# Substitutions in a minibinder against a bacterial LUD domain

The surface covered by the binder was an exposed β-strand, a neighbouring helix and the surrounding loops of a bacterial LUD domain-containing protein. All structures and binding effects described here came from computation, not experiment.

Target sequence: MAMDSARDTILNRVSGALRDVARQPLPILPDEPRVSGDSTARVAATLAAIDYVSGKTRRVKNKVELQNALAELVSAERVKKALVWENRELRELGIAEMLSQLDVEIVSPSEDKRALALCDLGVTSTDAVLPQTGTLALRTTPEQAEIVSLLPRVHLAIFRPTDLRADLRETLMQIKDRAHAVLITGPSRTADIEKTLALGVHGPKEFYAWSFEGE

Starting binder, 69 residues: GKTYIFPKSSLDEILEYLEDKYDDKVPKIYKNMLKTIIEVVDDENFIVELIFPGFRIIVEGDYVYIKED

This is the structural model for those sequences.
Amino acid sequence: MAMDSARDTILNRVSGALRDVARQPLPILPDEPRVSGDSTARVAATLAAIDYVSGKTRRVKNKVELQNALAELVSAERVKKALVWENRELRELGIAEMLSQLDVEIVSPSEDKRALALCDLGVTSTDAVLPQTGTLALRTTPEQAEIVSLLPRVHLAIFRPTDLRADLRETLMQIKDRAHAVLITGPSRTADIEKTLALGVHGPKEFYAWSFEGE
Amino acid sequence: GKTYIFPKSSLDEILEYLEDKYDDKVPKIYKNMLKTIIEVVDDENFIVELIFPGFRIIVEGDYVYIKED
């Protein structure tokens, strides 16, 4: 009796410790935003949710700040080659031009797979941002190649306060037509996309999400 | 990392797998996100890839794929 009790106590301690170490819970986020209709407060709550899930966040108020932040990112991540979405939002921001001024080679998303795999940075905008979970919704279009957010080791998403949505269902219904959609809640190191990319490709190790609040 | 495959009809098994693997405290909002995606993604041509820290979920056709880092 006593020997069995001591053995059970030891096993329970080991089992408990292994249980705590062996399991990693999903990030705990608020059940709902506490932000009343103020755009600035909603953006702050969104960035906090993204930060909680290990995204690196920044508020950028104008193109000068954007250029400085991009220079800092290029230096910190040692970026030499980049993929950039070819949509209106990123063209108007001048992202490709800013990267070229920083001596970063812009690779066309239409290049062969070997060239794409060498890219350090992928820059996207967002089609929607979900504040409750810090989730970015990215829709694949001819101008928005899906590999840009998935293949490079660093992903930078630039969103605007007007990209914030409260409702996942309506967001999905708006983007569900015959397209691949990526919902990003924090960084992931697995990018094995069975339908479009070869096995063994690792996804971004670093995820940056910047709110661009200028015109 | 390993890939696990579930039929869409096995939502309870998918949620149980996530809770067992990632702790009993899976946030309600993540469960609701997955349920909503499974309801909306009823077109075989619409693919949704959810990327979470440490794993990802792909909803395509009649199947849900869970890939671990």

In the starting model, the binder's second strand paired with the target backbone from Ala179 to Thr185. Its second helix lay across target Thr133, Leu168 and Leu172, and its C-terminal end reached the target loop around Thr190. This design was the first running best; substitutions were carried forward only when they improved on the running best.

## Trial 1: E39A/R56H

Relative to the running best, E39A/R56H was predicted to bind about the same. Alanine gave up the salt bridge from the binder's second helix to target Arg169. Histidine still touched target Thr190 but lost the arginine's hydrogen bonds to Ser188 and Thr190. These exposed polar links may have contributed little, since water competes for them.

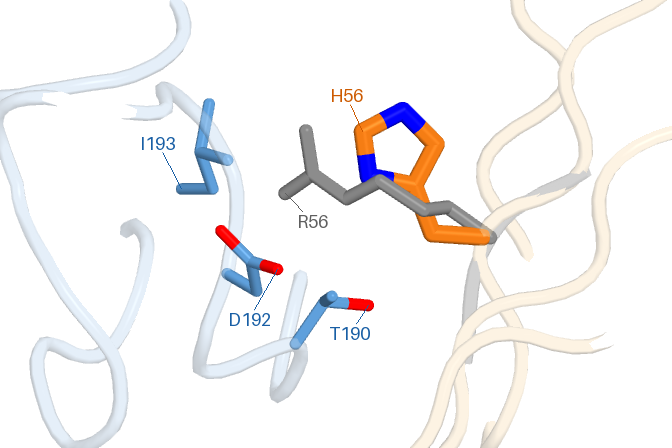
R56H near target Thr190, Asp192 and Ile193, with the old binder overlaid on the new pose (old side chain gray, new orange, target blue). Throughout, dashed lines are the polar contacts of just the one model drawn; the discussion ignores those that don't recur across predictions.

## Trial 2: N45V/I51T

If N45V/I51T were made, binding would be expected to be severely compromised. Binder Asn45, in a loop, had only grazed the target, whereas Ile51, on the pairing strand, had rested against target Val182, Ile184 and Ser188. The variant could not be placed reliably, so neither its contacts nor the responsible substitution could be identified.

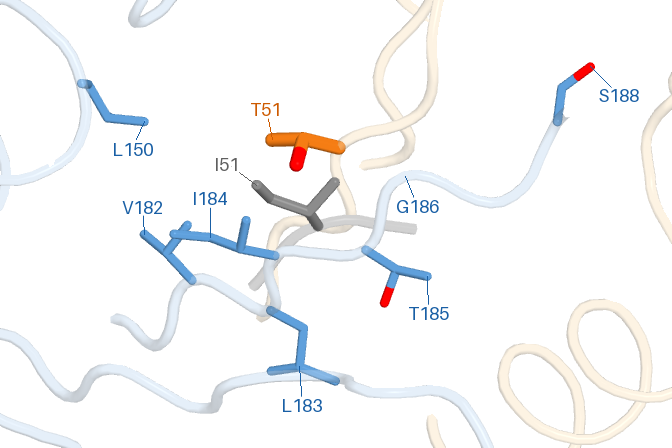
I51T beside target Val182, Ile184 and Ser188.

## Trial 3: N32K/K67Y

In predicted binding, N32K/K67Y had the advantage over the running best, and both substitutions were kept. Binder position 32, in the second helix, had no lasting target contact either way. On the fourth strand, tyrosine surrendered the lysine's salt bridge to target Glu194 and hydrogen bond to Asp192. The binder shifted, and its Val40 backbone gained a hydrogen bond to target Lys176, but the contacts did not clearly explain the gain.

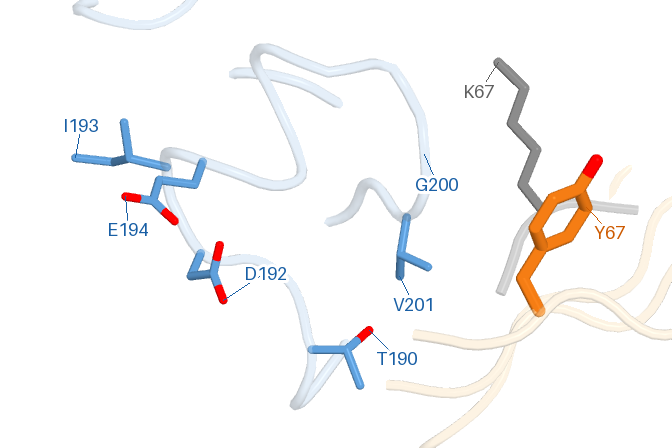
K67Y near target Asp192, Ile193 and Glu194.

## Trial 4: E13I/L15Y

E13I/L15Y did not appreciably alter the modelled association with the target. Both positions lay in the binder's first helix. Glu13 had brushed target Arg13, Leu15 had no persistent contact, and neither replacement engaged the target.

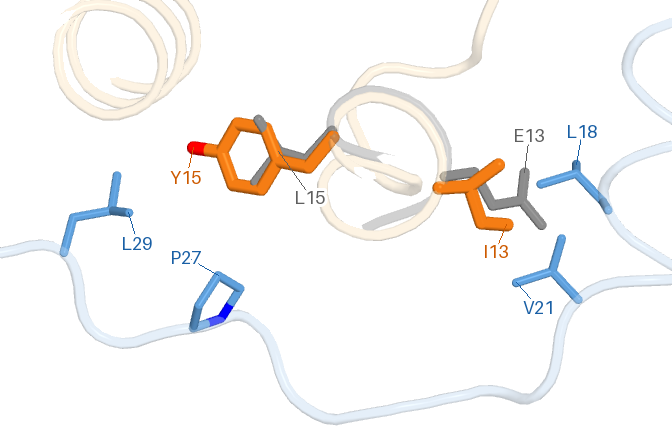
E13I and L15Y with target Leu18, Val21, Pro27 and Leu29, the old binder overlaid on the new pose.

## Trial 5: P7M/I29F

With P7M/I29F, predicted binding went down. Binder position 7, on the first strand, remained out of contact. In the second helix, Ile29 had fitted against target Leu29, Gln132 and Thr133; phenylalanine retained only Thr133, which binder Met33 no longer touched. The ring may have been too bulky, although replacing the proline could also have affected the fold.

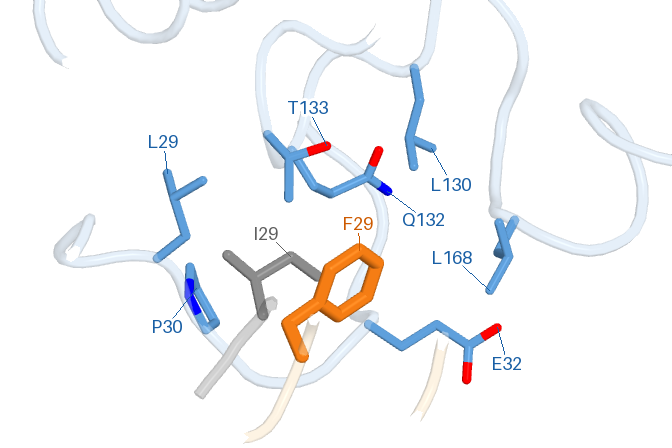
I29F near target Leu29, Gln132 and Thr133.

## Trial 6: D20L/L50E

The D20L/L50E variant's affinity was estimated to be lower than that of the running best. Leu20, in the binder's first helix, gained only glancing contact with target Val14 and Leu18. On the pairing strand, Leu50 had lain against target Leu183, which glutamate scarcely reached. Placing a charge beside that hydrophobic side chain was a plausible cause.

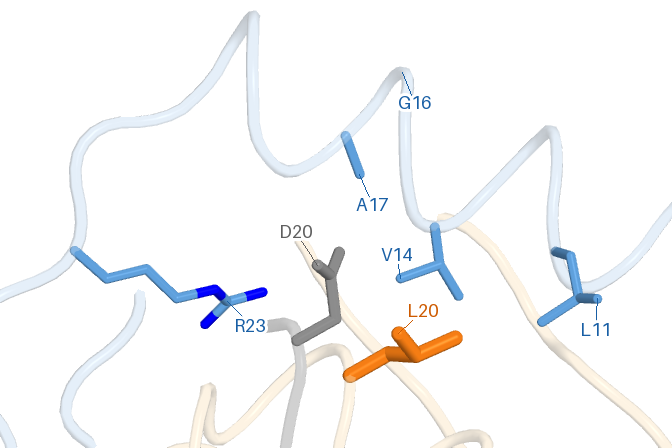
D20L near target Leu11, Val14 and Ala17.

## Trial 7: F6D/Y67V

Relative to the running best, F6D/Y67V was predicted to bind worse. Neither binder strand position held a stable target contact before or after, yet the binder moved, separating its Ile29 from target Gln132 and its Glu49 from target His180. Aspartate favors β-strands poorly, so an indirect effect through the fold was possible.

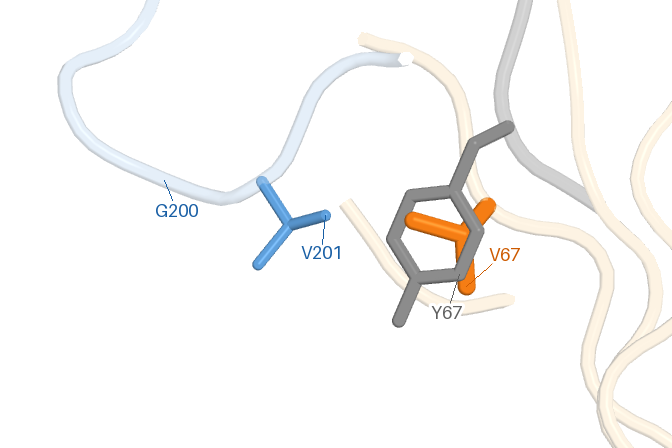
Y67V near target Gly200 and Val201.

## Trial 8: Y22D/I29L

If Y22D/I29L were made, binding would be expected to remain largely untouched. Aspartate removed a marginal contact between the binder's first helix and target Leu26. Leucine at binder position 29 lost target Leu29 but kept Gln132 and Thr133, suggesting that an aliphatic side chain of the same size sufficed.

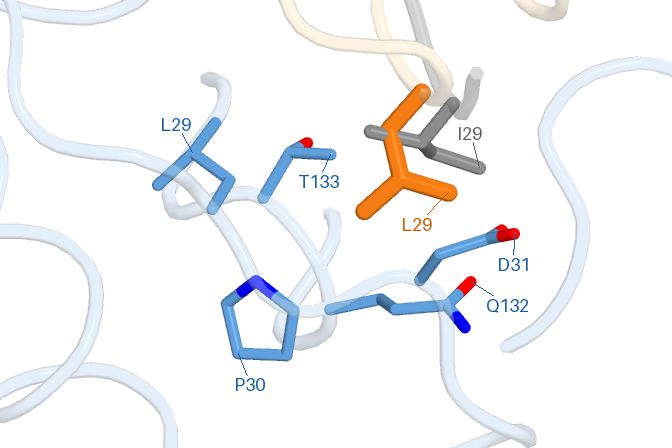
I29L beside target Leu29, Gln132 and Thr133.

## Trial 9: F46W/E68F

F46W/E68F and the running best tied in predicted binding. In the loop before the pairing strand, binder Phe46 had contacted target Ile175, Lys176 and Ala181. Tryptophan left Ala181, spread to Leu172, Arg178 and Ala179, and hydrogen-bonded to the Arg178 backbone. Binder position 68 went from no contact to skimming target Thr190. The broader footprint brought no evident benefit.

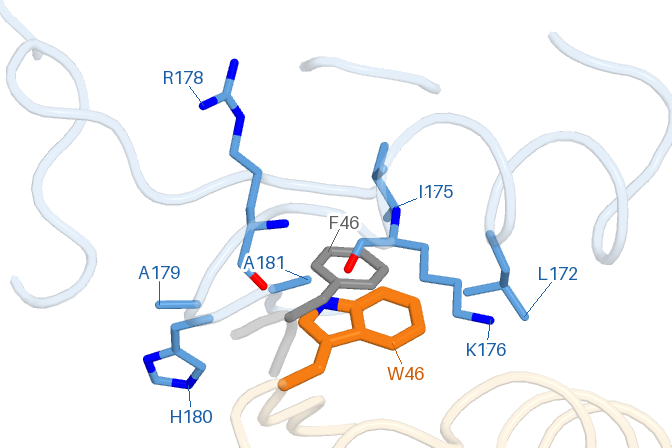
F46W among target Leu172, Ile175, Lys176 and Arg178.

## Trial 10: L15Y/F52I

L15Y/F52I strengthened the modelled association, and both substitutions were carried forward. Binder position 15 stayed out of contact, while isoleucine, ending the pairing strand, touched target Thr185 more lightly than Phe52 had. The binder resettled, bringing its Ile58 against target Lys195 and its Glu60 into a salt bridge with that lysine. Because L15Y had appeared in a neutral pair in trial 4, F52I was the likelier contributor, perhaps through better seating of the strand.

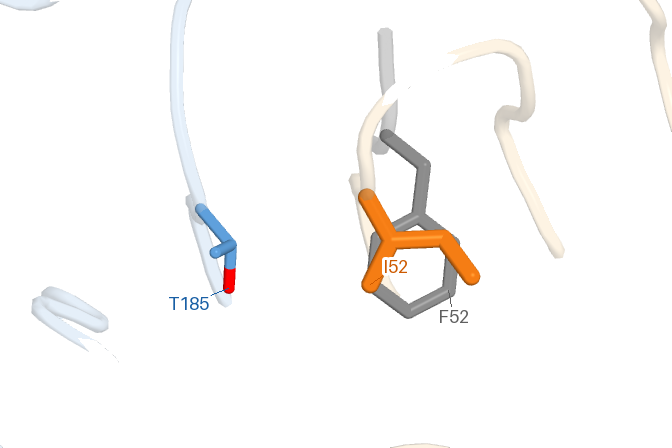
F52I beside target Thr185.

## Trial 11: F46L/Y65L

Predicted binding fell with F46L/Y65L. Leucine in the binder's loop kept target Lys176 but exchanged Ala181 for Ala179. On the fourth strand, Tyr65 had leaned against target Lys195, a contact that leucine lost. Aromatic rings offer broad faces to lysine's long side chain, so either replacement could have been costly.

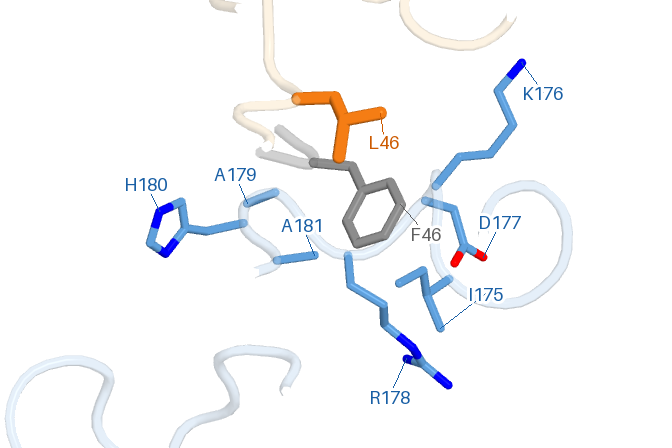
F46L near target Lys176, Ala179 and Ala181.

## Trial 12: Y17I/E19S

The Y17I/E19S variant's affinity was estimated to be higher than that of the running best, which it replaced. Neither position in the binder's first helix made sustained contact before or after. Peripheral contacts were lost, including a backbone pairing between binder Asn45 and target Ala179, so the contacts left the improvement unexplained.

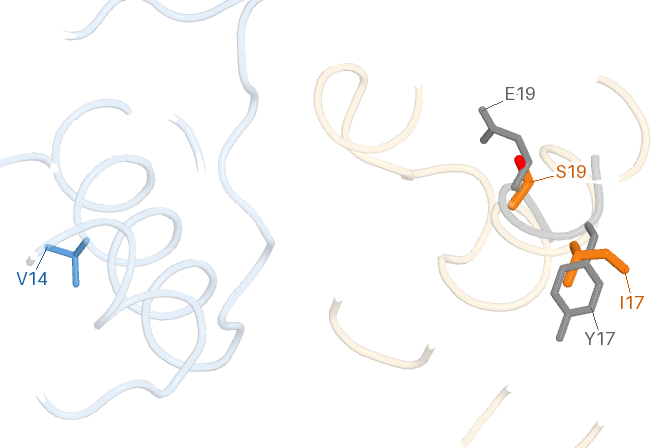
Y17I and E19S with target Val14.

## Trial 13: D42I/L50M

Relative to the running best, D42I/L50M was computed to bind about equally well. Isoleucine removed a salt bridge from the binder's loop to target Lys176, and methionine met target Leu183 more loosely than binder Leu50 had. Unlike the glutamate of trial 6, methionine remained nonpolar, which may explain why it was tolerated.

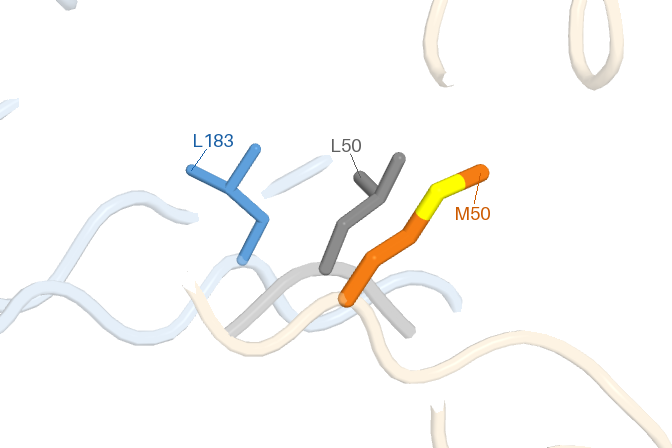
L50M beside target Leu183.

## Trial 14: F46W/P53S

If F46W/P53S were made, binding would be expected to be greatly impaired. Binder Trp46 again traded target Ala181 for Leu172 and Arg178. Binder Pro53, just past the pairing strand, had only brushed target Val53 and Thr185; serine touched target Pro27 and hydrogen-bonded to Arg189. The binder shifted, losing salt bridges to target Asp31 and Lys195. Since F46W had been tolerated in trial 9, suspicion fell on P53S, which may have loosened a loop that proline held rigid.

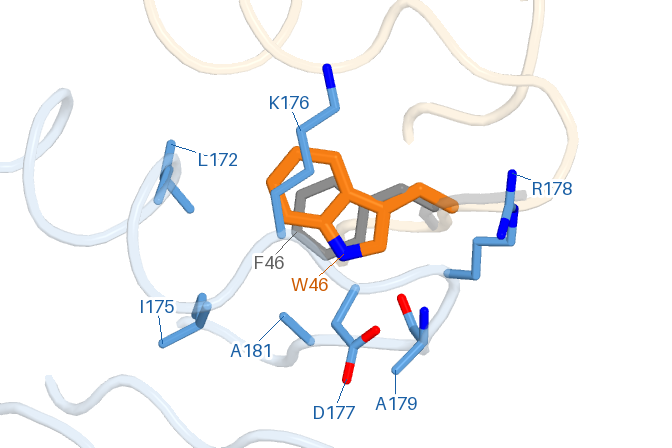
F46W near target Leu172, Ile175 and Ala179, the old binder overlaid on the new pose.

## Trial 15: E49R/Y67M

The predicted contest between E49R/Y67M and the running best was a tie. On the pairing strand, arginine turned a like-charge encounter with target Glu146 into a salt bridge and preserved the backbone hydrogen bonds. However, methionine lost the contact that binder Tyr67 had by then made with target Ile193, and binder Glu60 parted from target Lys195. Gains and losses may have cancelled.

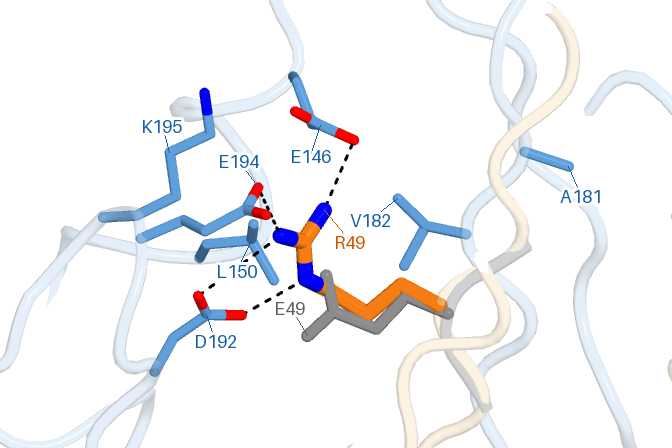
E49R near target Glu146, Ala181 and Val182.

## Trial 16: N45D/Y65F

N45D/Y65F left the modelled association essentially unchanged. Aspartate, like binder Asn45, only skirted target Ala179, and it formed no salt bridge with nearby Arg178. Phenylalanine lost binder Tyr65's contact with target Lys195, suggesting that this loss alone did not account for the decline in trial 11.

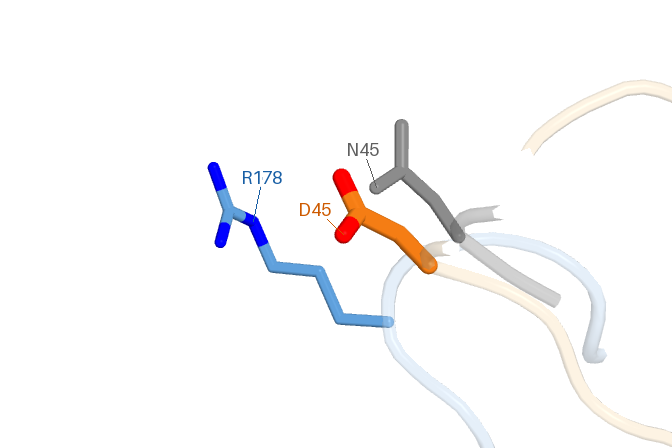
N45D near target Arg178.

## Trial 17: I29V/I51T

With I29V/I51T, predicted binding stayed put. Valine in the binder's second helix kept target Thr133 and exchanged Pro33 for Gln132. Threonine, β-branched like isoleucine, preserved the strand pairing; it lost target Ile184 but added hydrogen bonds to the backbone of Thr185 and Gly186. The large decline in trial 2 therefore probably reflected N45V, the combination or the earlier background.

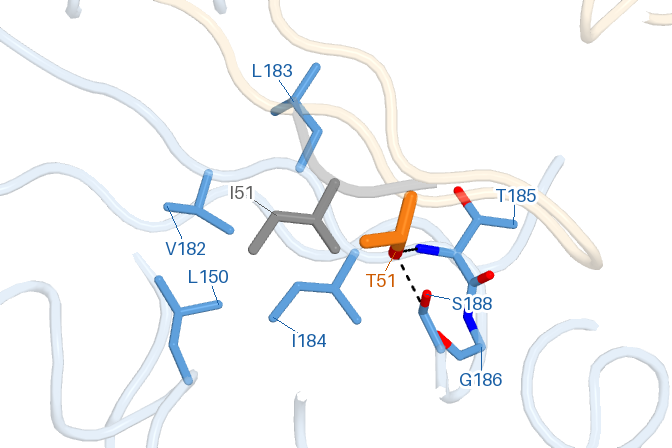
I51T beside target Ile184, Thr185, Gly186 and Ser188.

## What the target favors

The best design was that of trial 12, carrying L15Y/Y17I/E19S/N32K/F52I/K67Y. It was predicted to bind far better than the start, with a confidently modelled interface.

Final binder: GKTYIFPKSSLDEIYEILSDKYDDKVPKIYKKMLKTIIEVVDDENFIVELIIPGFRIIVEGDYVYIYED

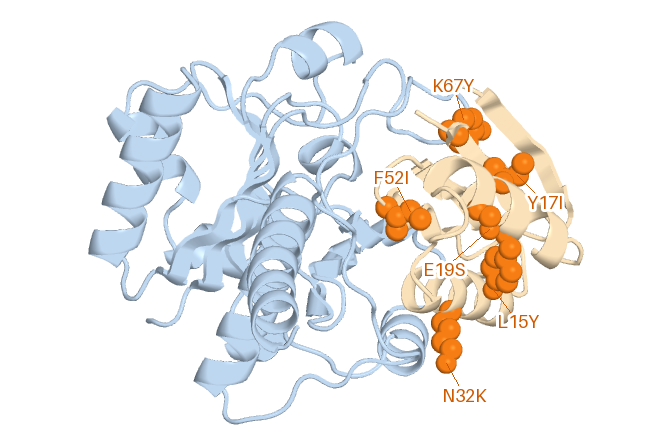
The final complex, with the target pale blue, the binder pale orange and the changed side chains as orange spheres.

The predictions favored a binder strand, residues 47 to 51, paired with target Ala181, Leu183 and Thr185. They preferred a nonpolar residue at binder position 50, accepted isoleucine or, in the final background, threonine at 51, and favored isoleucine at 52, alongside Tyr15. Binder Tyr30, Met33, Thr36, Ile37 and Val40, never varied, covered the largely hydrophobic surface from target Thr133 to Leu172 and Leu183. Binder position 29 suited a modest aliphatic side chain, and position 46 an aromatic ring beside target Ile175 and Lys176. At the edge, binder Arg56, Ile58 and Tyr67 met target Ile193, while individual salt bridges often seemed dispensable.

The substitutions to avoid, each implicated only as part of a pair, were a bulky ring at binder position 29, a charge at 50, leucine at 46, aspartate at 6, valine at 45 and, especially, serine in place of Pro53. Additional contacts did not by themselves mean stronger predicted binding.